# Substitutions in an antibody Fv against a PqqD family protein

The starting design is an antibody Fv modelled against strands and an adjoining loop of the HPr-rel-A system PqqD family protein from Sphingomonadales. All structures and binding effects here are computed, not measured.

Target: MIQKYRAAPKDDLIWHDLDSMTLIFHRPSGITHMLADPVPAIIEVMEDAPLSAAEIASRLTASFDVEAGADSENIVLARMEELLALGLVSRVSG

Starting design: VH: EVQLQESGPSLVKPSQTLSLTCSVTGDSSTNGVWNWIRKFPGNKLEYMGYITMRDYTRYNPSLKSRISITRDTSKNQYYLQLNSVTTEDTATYYCAREEFSVGMAYWGQGTTLTVSS VL: DVLMTQTPLSLPVSLGDQASISCRSSQSVRRSRGYNLLEWYLQKPGQSPKLLIYKNSNRLSGVPDRFSGSGSGTDFTLKISRVEAEDLGVYYCFQTLHPPRTFGAGTKLELK

Computed backbone of the complex, before any changes:
């Protein structure tokens, strides 16, 4: 089973542009997060469905002109650990 | 409803430091982006900078060596400090709260500063 | 700095006229996610600036539907379909994508 991830429900997040950064207010926690690229894009590509880290990496290179590389999935996994800790993403159980 | 009010001196001498306070009442939210803007004689607006609820600041580079924006959440107050003022700093100063996904929806009434010998 | 050029600087009108105010930016203010970080403000005499339009085309709650924003990238227009006395004042466009955030020089909407 390949691990898939799900973004926090869309209705729980309020997005705000601050210059080139993104602020996300998470209603359940009451916390506002300041996020730099590519982290907001990671959350955005999961809007419609849970995705694996590989699927997220693929969508980032296709949709957001993110530099593709042999370790793009590893970059996503590292950022995923941060997002999991913040409660902005969860693991999908099989 | 959120209300903002600027306070501070109306007259400051050249080379002195301007210190202004933005007091916020109504909704006591500490969340948001808090902005300072000034209007010069002749209706030109200049964006000065902001502070976030995580104390992240960004300043207009034209003011970066002279400007400081700080806050005191216990008093729900936001502060502007502008060092080494000249007559070119004569303006009406505004604080404004930036509402998420929108913009600067809440403004203070403004406070006019004259820099004169 | 991104230069925001407004035209005209003064716009004399009669009540009931349609008014159009142009704002051109020296760089695109379109966010990579497709929308434009362009706002319109009105400052009436003796009052603070008031937000009218954000993200180019969204009216703030309470702003009459006679106000509309259009355009994209570097060219933007604020239209007032039927000018009323309460609409008189100075209109500013404002970009928030490129630090420092910058205002246009303003367009004074005034009676002929």

Binder residues carry H: (heavy) or L: (light), target residues have no prefix, and numbering is sequential along each chain. H:Phe100 lies against a largely hydrophobic patch around Leu23 and Phe25, and CDR-H2 covers Met34. L:Arg31 and H:Arg58 form salt bridges with Asp17 and Asp19, respectively. Each mutant is compared with its parent, the best design so far.

1. This mutant has histidine in place of H:Met53, valine in place of H:Tyr56 and asparagine in place of L:Arg31. The original residues contact Thr32, Met21 and Met34, and Asp17, respectively. The target is predicted to find it an essentially unchanged partner, so the parent stays. Met21 contact is lost and L:Tyr35 leaves Asp17, but hydrogen bonds from H:His53 to the Thr32 backbone and L:Asn31 to Asp17 may compensate.

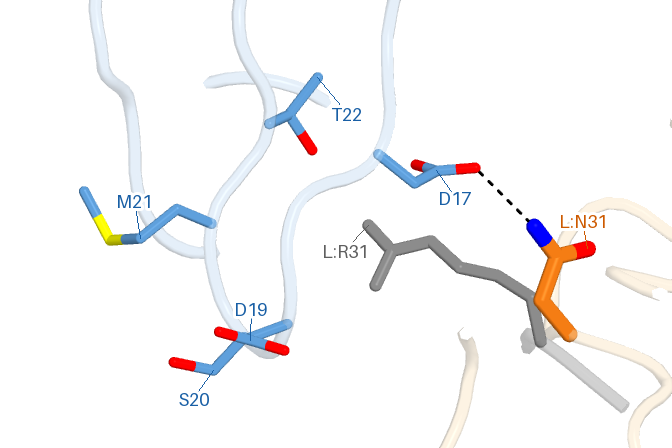
Asparagine in place of L:Arg31 near Asp17, with the old side chain gray, the new orange and target residues blue. Only one of the repeated predictions is pictured each time, with dashes for its possible hydrogen bonds; the text goes by what most predictions agree on, which may be fewer bonds.

2. Asparagine goes in place of H:Thr52, which touches Met34, and histidine in place of H:Phe100, which touches Ile14, His16, Leu23, Phe25 and Thr32. The prediction is a far weaker hit than the parent. The Fv cannot be placed reliably, possibly because a polar ring suits the hydrophobic patch poorly, though neither substitution is isolated.

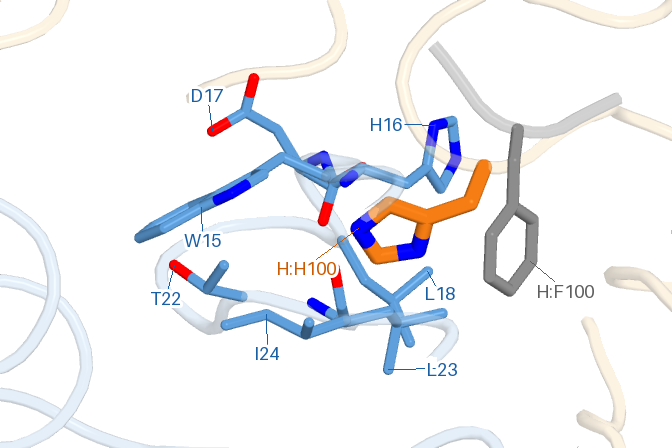
Histidine in place of H:Phe100, overlaid on the parent's pose near His16 and Leu23.

3. Threonine stands in place of H:Ser101, whose backbone hydrogen-bonds to His16, and histidine in place of L:Arg31, the partner of Asp17. The mutant behaves in the model as a binder equivalent to the parent, which stays. The backbone bond survives, and a hydrogen bond from L:His31 to Asp17 may offset the lost salt bridge.

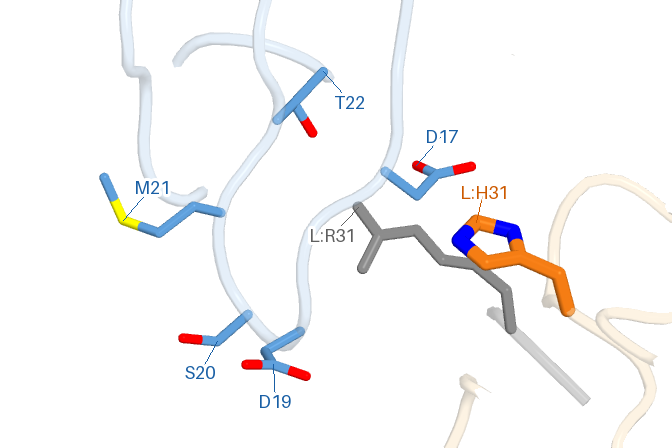
Histidine in place of L:Arg31, near Asp17 and Asp19.

4. Leucine goes in place of H:Met53, beside Thr32, and phenylalanine in place of H:Tyr56, beside Met21 and Met34. The target is expected to find this a similar partner, and the parent stays. H:Phe56 keeps only Met34 and H:Leu53 makes no lasting contact, suggesting that the lost packing contributes little.

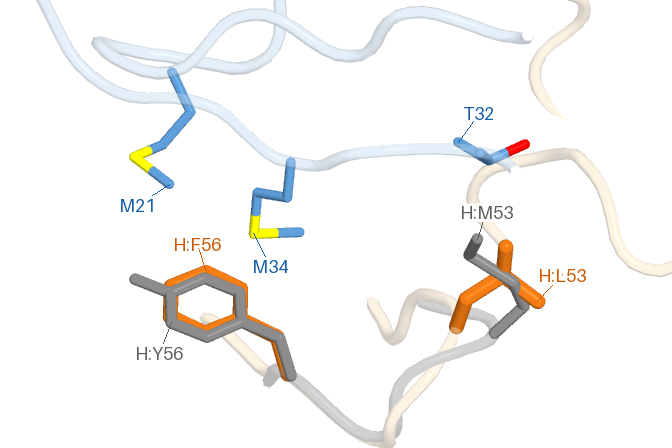
Leucine in place of H:Met53 and phenylalanine in place of H:Tyr56, with Met21, Thr32 and Met34.

5. This mutant has leucine in place of H:Asn31, which touches Phe25 and hydrogen-bonds to Thr32, and tyrosine in place of H:Phe100 on the hydrophobic patch. It is computed to be a comparable hit and is not kept. H:Tyr100 touches only Ile14, while H:Leu31 covers Ile14, His16, Phe25 and Thr32, perhaps taking over the ring's role. CDR-L1 also gains bonds to Asp37.

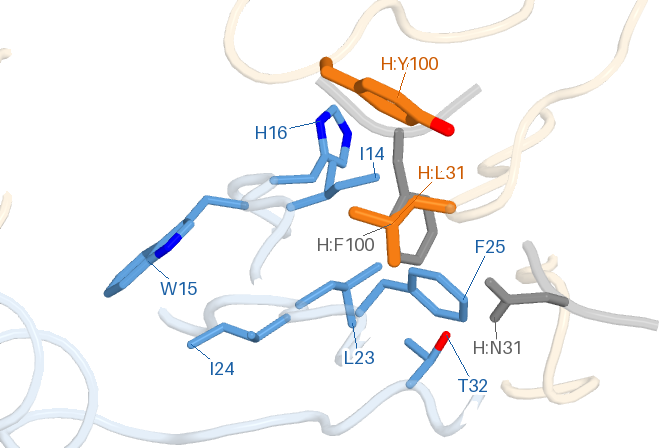
Leucine in place of H:Asn31 and tyrosine in place of H:Phe100, near Ile14 and Phe25.

6. Isoleucine goes in place of H:Thr52, beside Met34; leucine in place of H:Glu98, which hydrogen-bonds to His16; and methionine in place of L:Arg101, which grazes Leu18 and Asp19. The modelled binder is about equivalent to the parent, which stays. The pose shifts, H:Ile52 reaches Leu23, and CDR-L3 gains backbone bonds to Asp19 and Ser20. These may balance losses that include the His16 hydrogen bond.

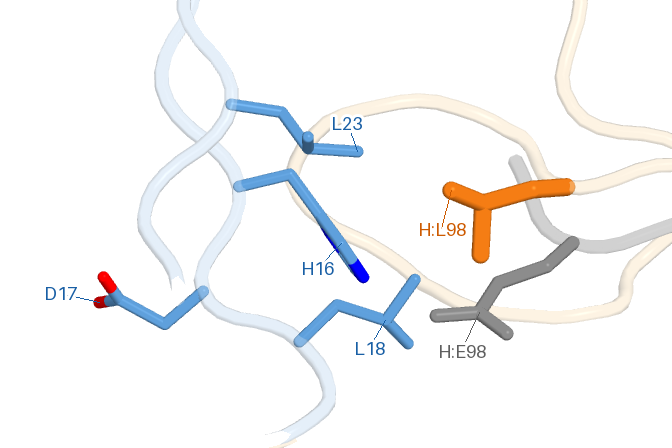
Leucine in place of H:Glu98, near His16 and Leu18.

7. Leucine stands in place of H:Thr52, beside Met34, and tyrosine in place of L:Leu37, beside Asp17. The target is predicted to find this a tighter partner, and it becomes the parent. H:Leu52 touches both Leu23 and Met34, and L:Tyr37 hydrogen-bonds to Asp17 as L:Tyr35 lets go. Either could help, although isoleucine reaches Leu23 in mutant 6 without a net gain.

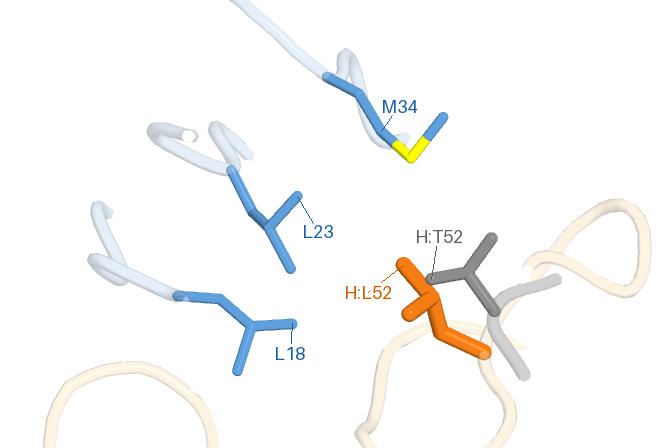
Leucine in place of H:Thr52, with Leu18, Leu23 and Met34.

8. Glycine goes in place of H:Thr30, which has no lasting target contact, and valine in place of H:Leu52, against Leu23 and Met34. The result is a stronger predicted hit and the new parent. H:Val52 touches Leu18 instead, H:Asn31 regains its Thr32 hydrogen bond, and H:Gly30 stays out of contact. Glycine may let CDR-H1 settle differently, but the contacts do not clearly explain the gain.

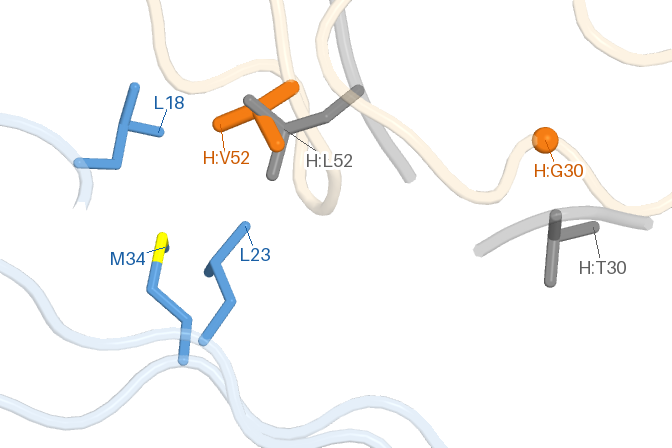
Glycine in place of H:Thr30 and valine in place of H:Leu52, with Leu18, Leu23 and Met34.

9. This mutant has histidine in place of H:Phe100, against His16, Leu23, Phe25 and Thr32, and lysine in place of L:Arg31, salt-bridged to Asp17. It behaves in the model as a severely compromised binder. H:His100 loses Phe25, and L:Lys31 only brushes Asp17. Histidine also appears in mutant 2, suggesting that the patch prefers a larger, less polar ring.

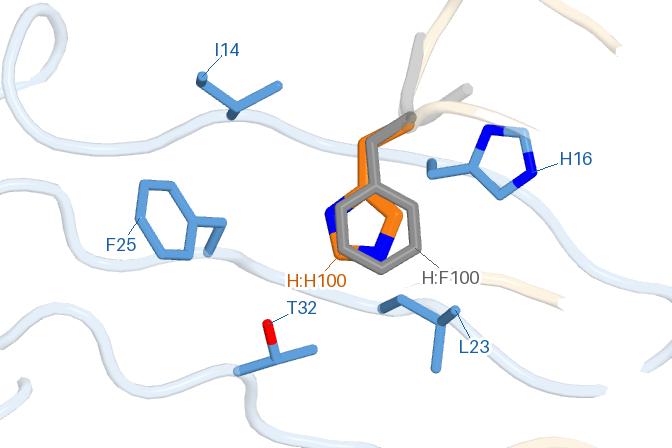
Histidine in place of H:Phe100, with His16, Leu23 and Phe25.

10. Tyrosine goes in place of H:Asn31, which hydrogen-bonds to Thr32; glycine in place of L:Pro99, which grazes Asp19; and lysine in place of L:Arg101, which grazes Leu18. The target is expected to find this a looser partner. H:Tyr31 trades the hydrogen bond for Phe25 contact, and L:Gly99 leaves the target. The lost bond or a more flexible CDR-L3 may be responsible.

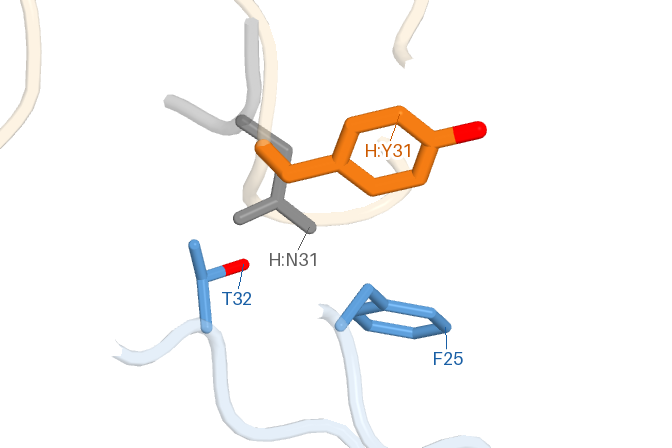
Tyrosine in place of H:Asn31, with Phe25 and Thr32.

11. Tryptophan stands in place of H:Met53, which spans Thr32, His33 and Met34; leucine in place of L:Arg33, which brushes Ser63; and asparagine in place of L:Tyr37, which hydrogen-bonds to Asp17. The prediction is a weaker hit. H:Trp53 touches Leu23, Thr32 and Met34, but neither new light-chain residue engages the target. Reduced packing around Asp17 may matter, even though L:Tyr35 bonds to it again.

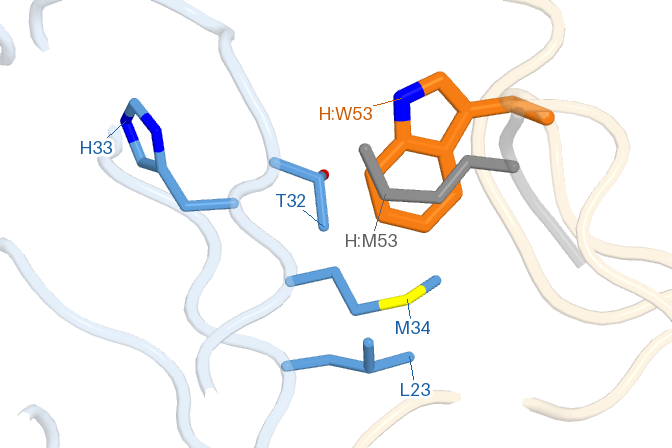
Tryptophan in place of H:Met53, with Leu23, Thr32 and Met34.

12. Arginine goes in place of H:Tyr50, which touches Leu18 and hydrogen-bonds to Asp19; serine in place of H:Glu99, which grazes His16; and leucine in place of L:Arg31, paired with Asp17. The modelled binder is severely compromised. With no dependable placement, contacts cannot explain this. Plausibly, arginine fits poorly against Leu18 and leucine leaves Asp17 short of a polar partner.

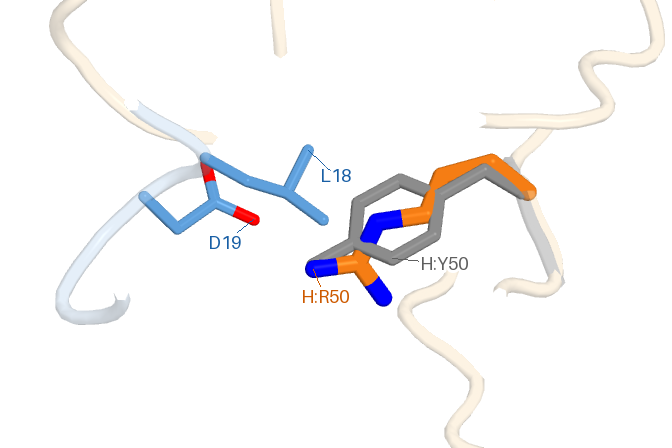
Arginine in place of H:Tyr50, overlaid on the parent's pose near Leu18 and Asp19.

13. This mutant has glycine in place of H:Phe100, on the hydrophobic patch, and lysine in place of L:Arg31, at Asp17. The target is predicted to find it a far looser partner. No convincing arrangement emerges, probably because glycine leaves the patch uncovered, although the lysine's effect is not separated.

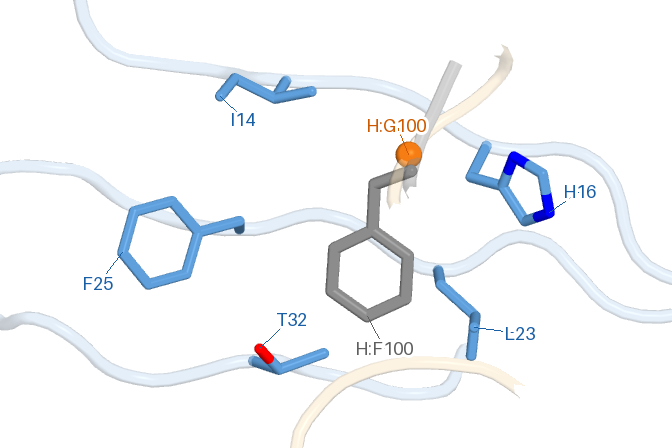
Glycine in place of H:Phe100, overlaid on the parent's pose near Leu23 and Phe25.

14. Arginine stands in place of H:Tyr50, at Leu18 and Asp19, and glutamine in place of H:Phe100, on the hydrophobic patch. The computed result is a far weaker hit. Its position on the target is uncertain, but exchanging two aromatic rings for flexible polar side chains likely removes important packing.

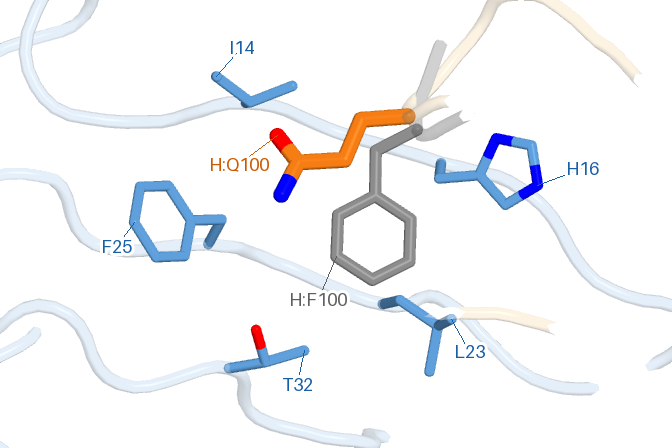
Glutamine in place of H:Phe100, overlaid on the parent's pose near Leu23 and Phe25.

15. Lysine goes in place of L:Arg31, salt-bridged to Asp17; asparagine in place of L:Arg33, which brushes Ser63; and leucine in place of L:Tyr37, hydrogen-bonded to Asp17. The mutant behaves in the model as an improved binder and is kept. L:Lys31 holds the salt bridge and bonds to the Asp19 and Met21 backbones, while L:Asn33 hydrogen-bonds to Asp17 and L:Leu37 rests against it. New salt bridges join L:Lys55 to Asp17 and L:Arg101 to Asp19, and L:Ser32 bonds to Asp37. The smaller side chains may together allow this polar network to form.

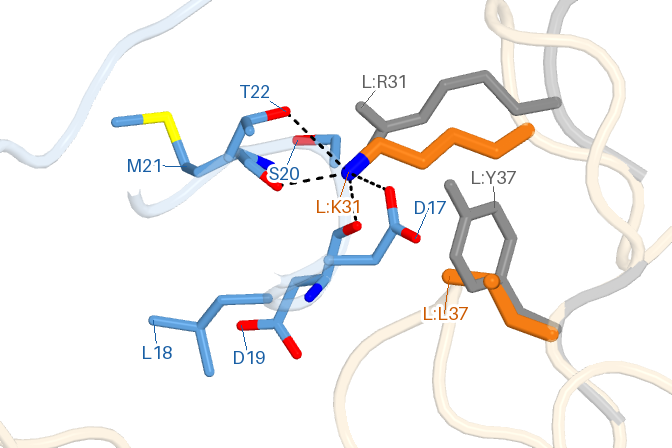
Lysine in place of L:Arg31 and leucine in place of L:Tyr37 near Asp17, Asp19 and Met21, with the parent overlaid on the mutant's pose.

Mutant 15 is the best design overall, predicted to bind far better than the start, with moderate confidence in its interface. It carries H:Gly30, H:Val52, L:Lys31 and L:Asn33, with the original L:Leu37 restored.

Final design: VH: EVQLQESGPSLVKPSQTLSLTCSVTGDSSGNGVWNWIRKFPGNKLEYMGYIVMRDYTRYNPSLKSRISITRDTSKNQYYLQLNSVTTEDTATYYCAREEFSVGMAYWGQGTTLTVSS VL: DVLMTQTPLSLPVSLGDQASISCRSSQSVRKSNGYNLLEWYLQKPGQSPKLLIYKNSNRLSGVPDRFSGSGSGTDFTLKISRVEAEDLGVYYCFQTLHPPRTFGAGTKLELK

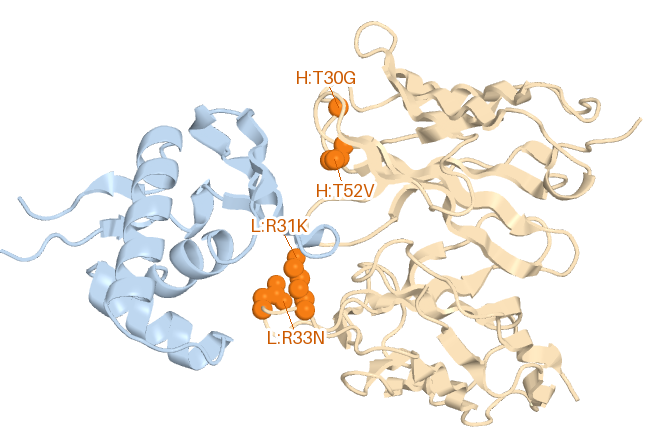
The final complex, with the target pale blue, the binder pale orange and side chains that differ from the start as orange spheres.

The predictions favor a large aromatic ring at H:100, over His16, Leu23 and Phe25. Phenylalanine serves, and tyrosine is tolerated alongside H:Leu31. They also favor keeping H:Tyr50 against Leu18 and Asp19. Leucine or valine at H:52 accompanies the predicted gains, while H:53 and H:56 accept some variation.

At the acidic residues, the predictions favor positive charges and hydrogen-bond donors: L:Lys31, L:Asn33 and L:Lys55 around Asp17, and H:Arg58 and L:Arg101 at Asp19. They disfavor mutants with histidine, glutamine or glycine at H:100, arginine at H:50, or leucine at L:33 paired with asparagine at L:37. Because every mutant combines substitutions, these preferences remain inferences.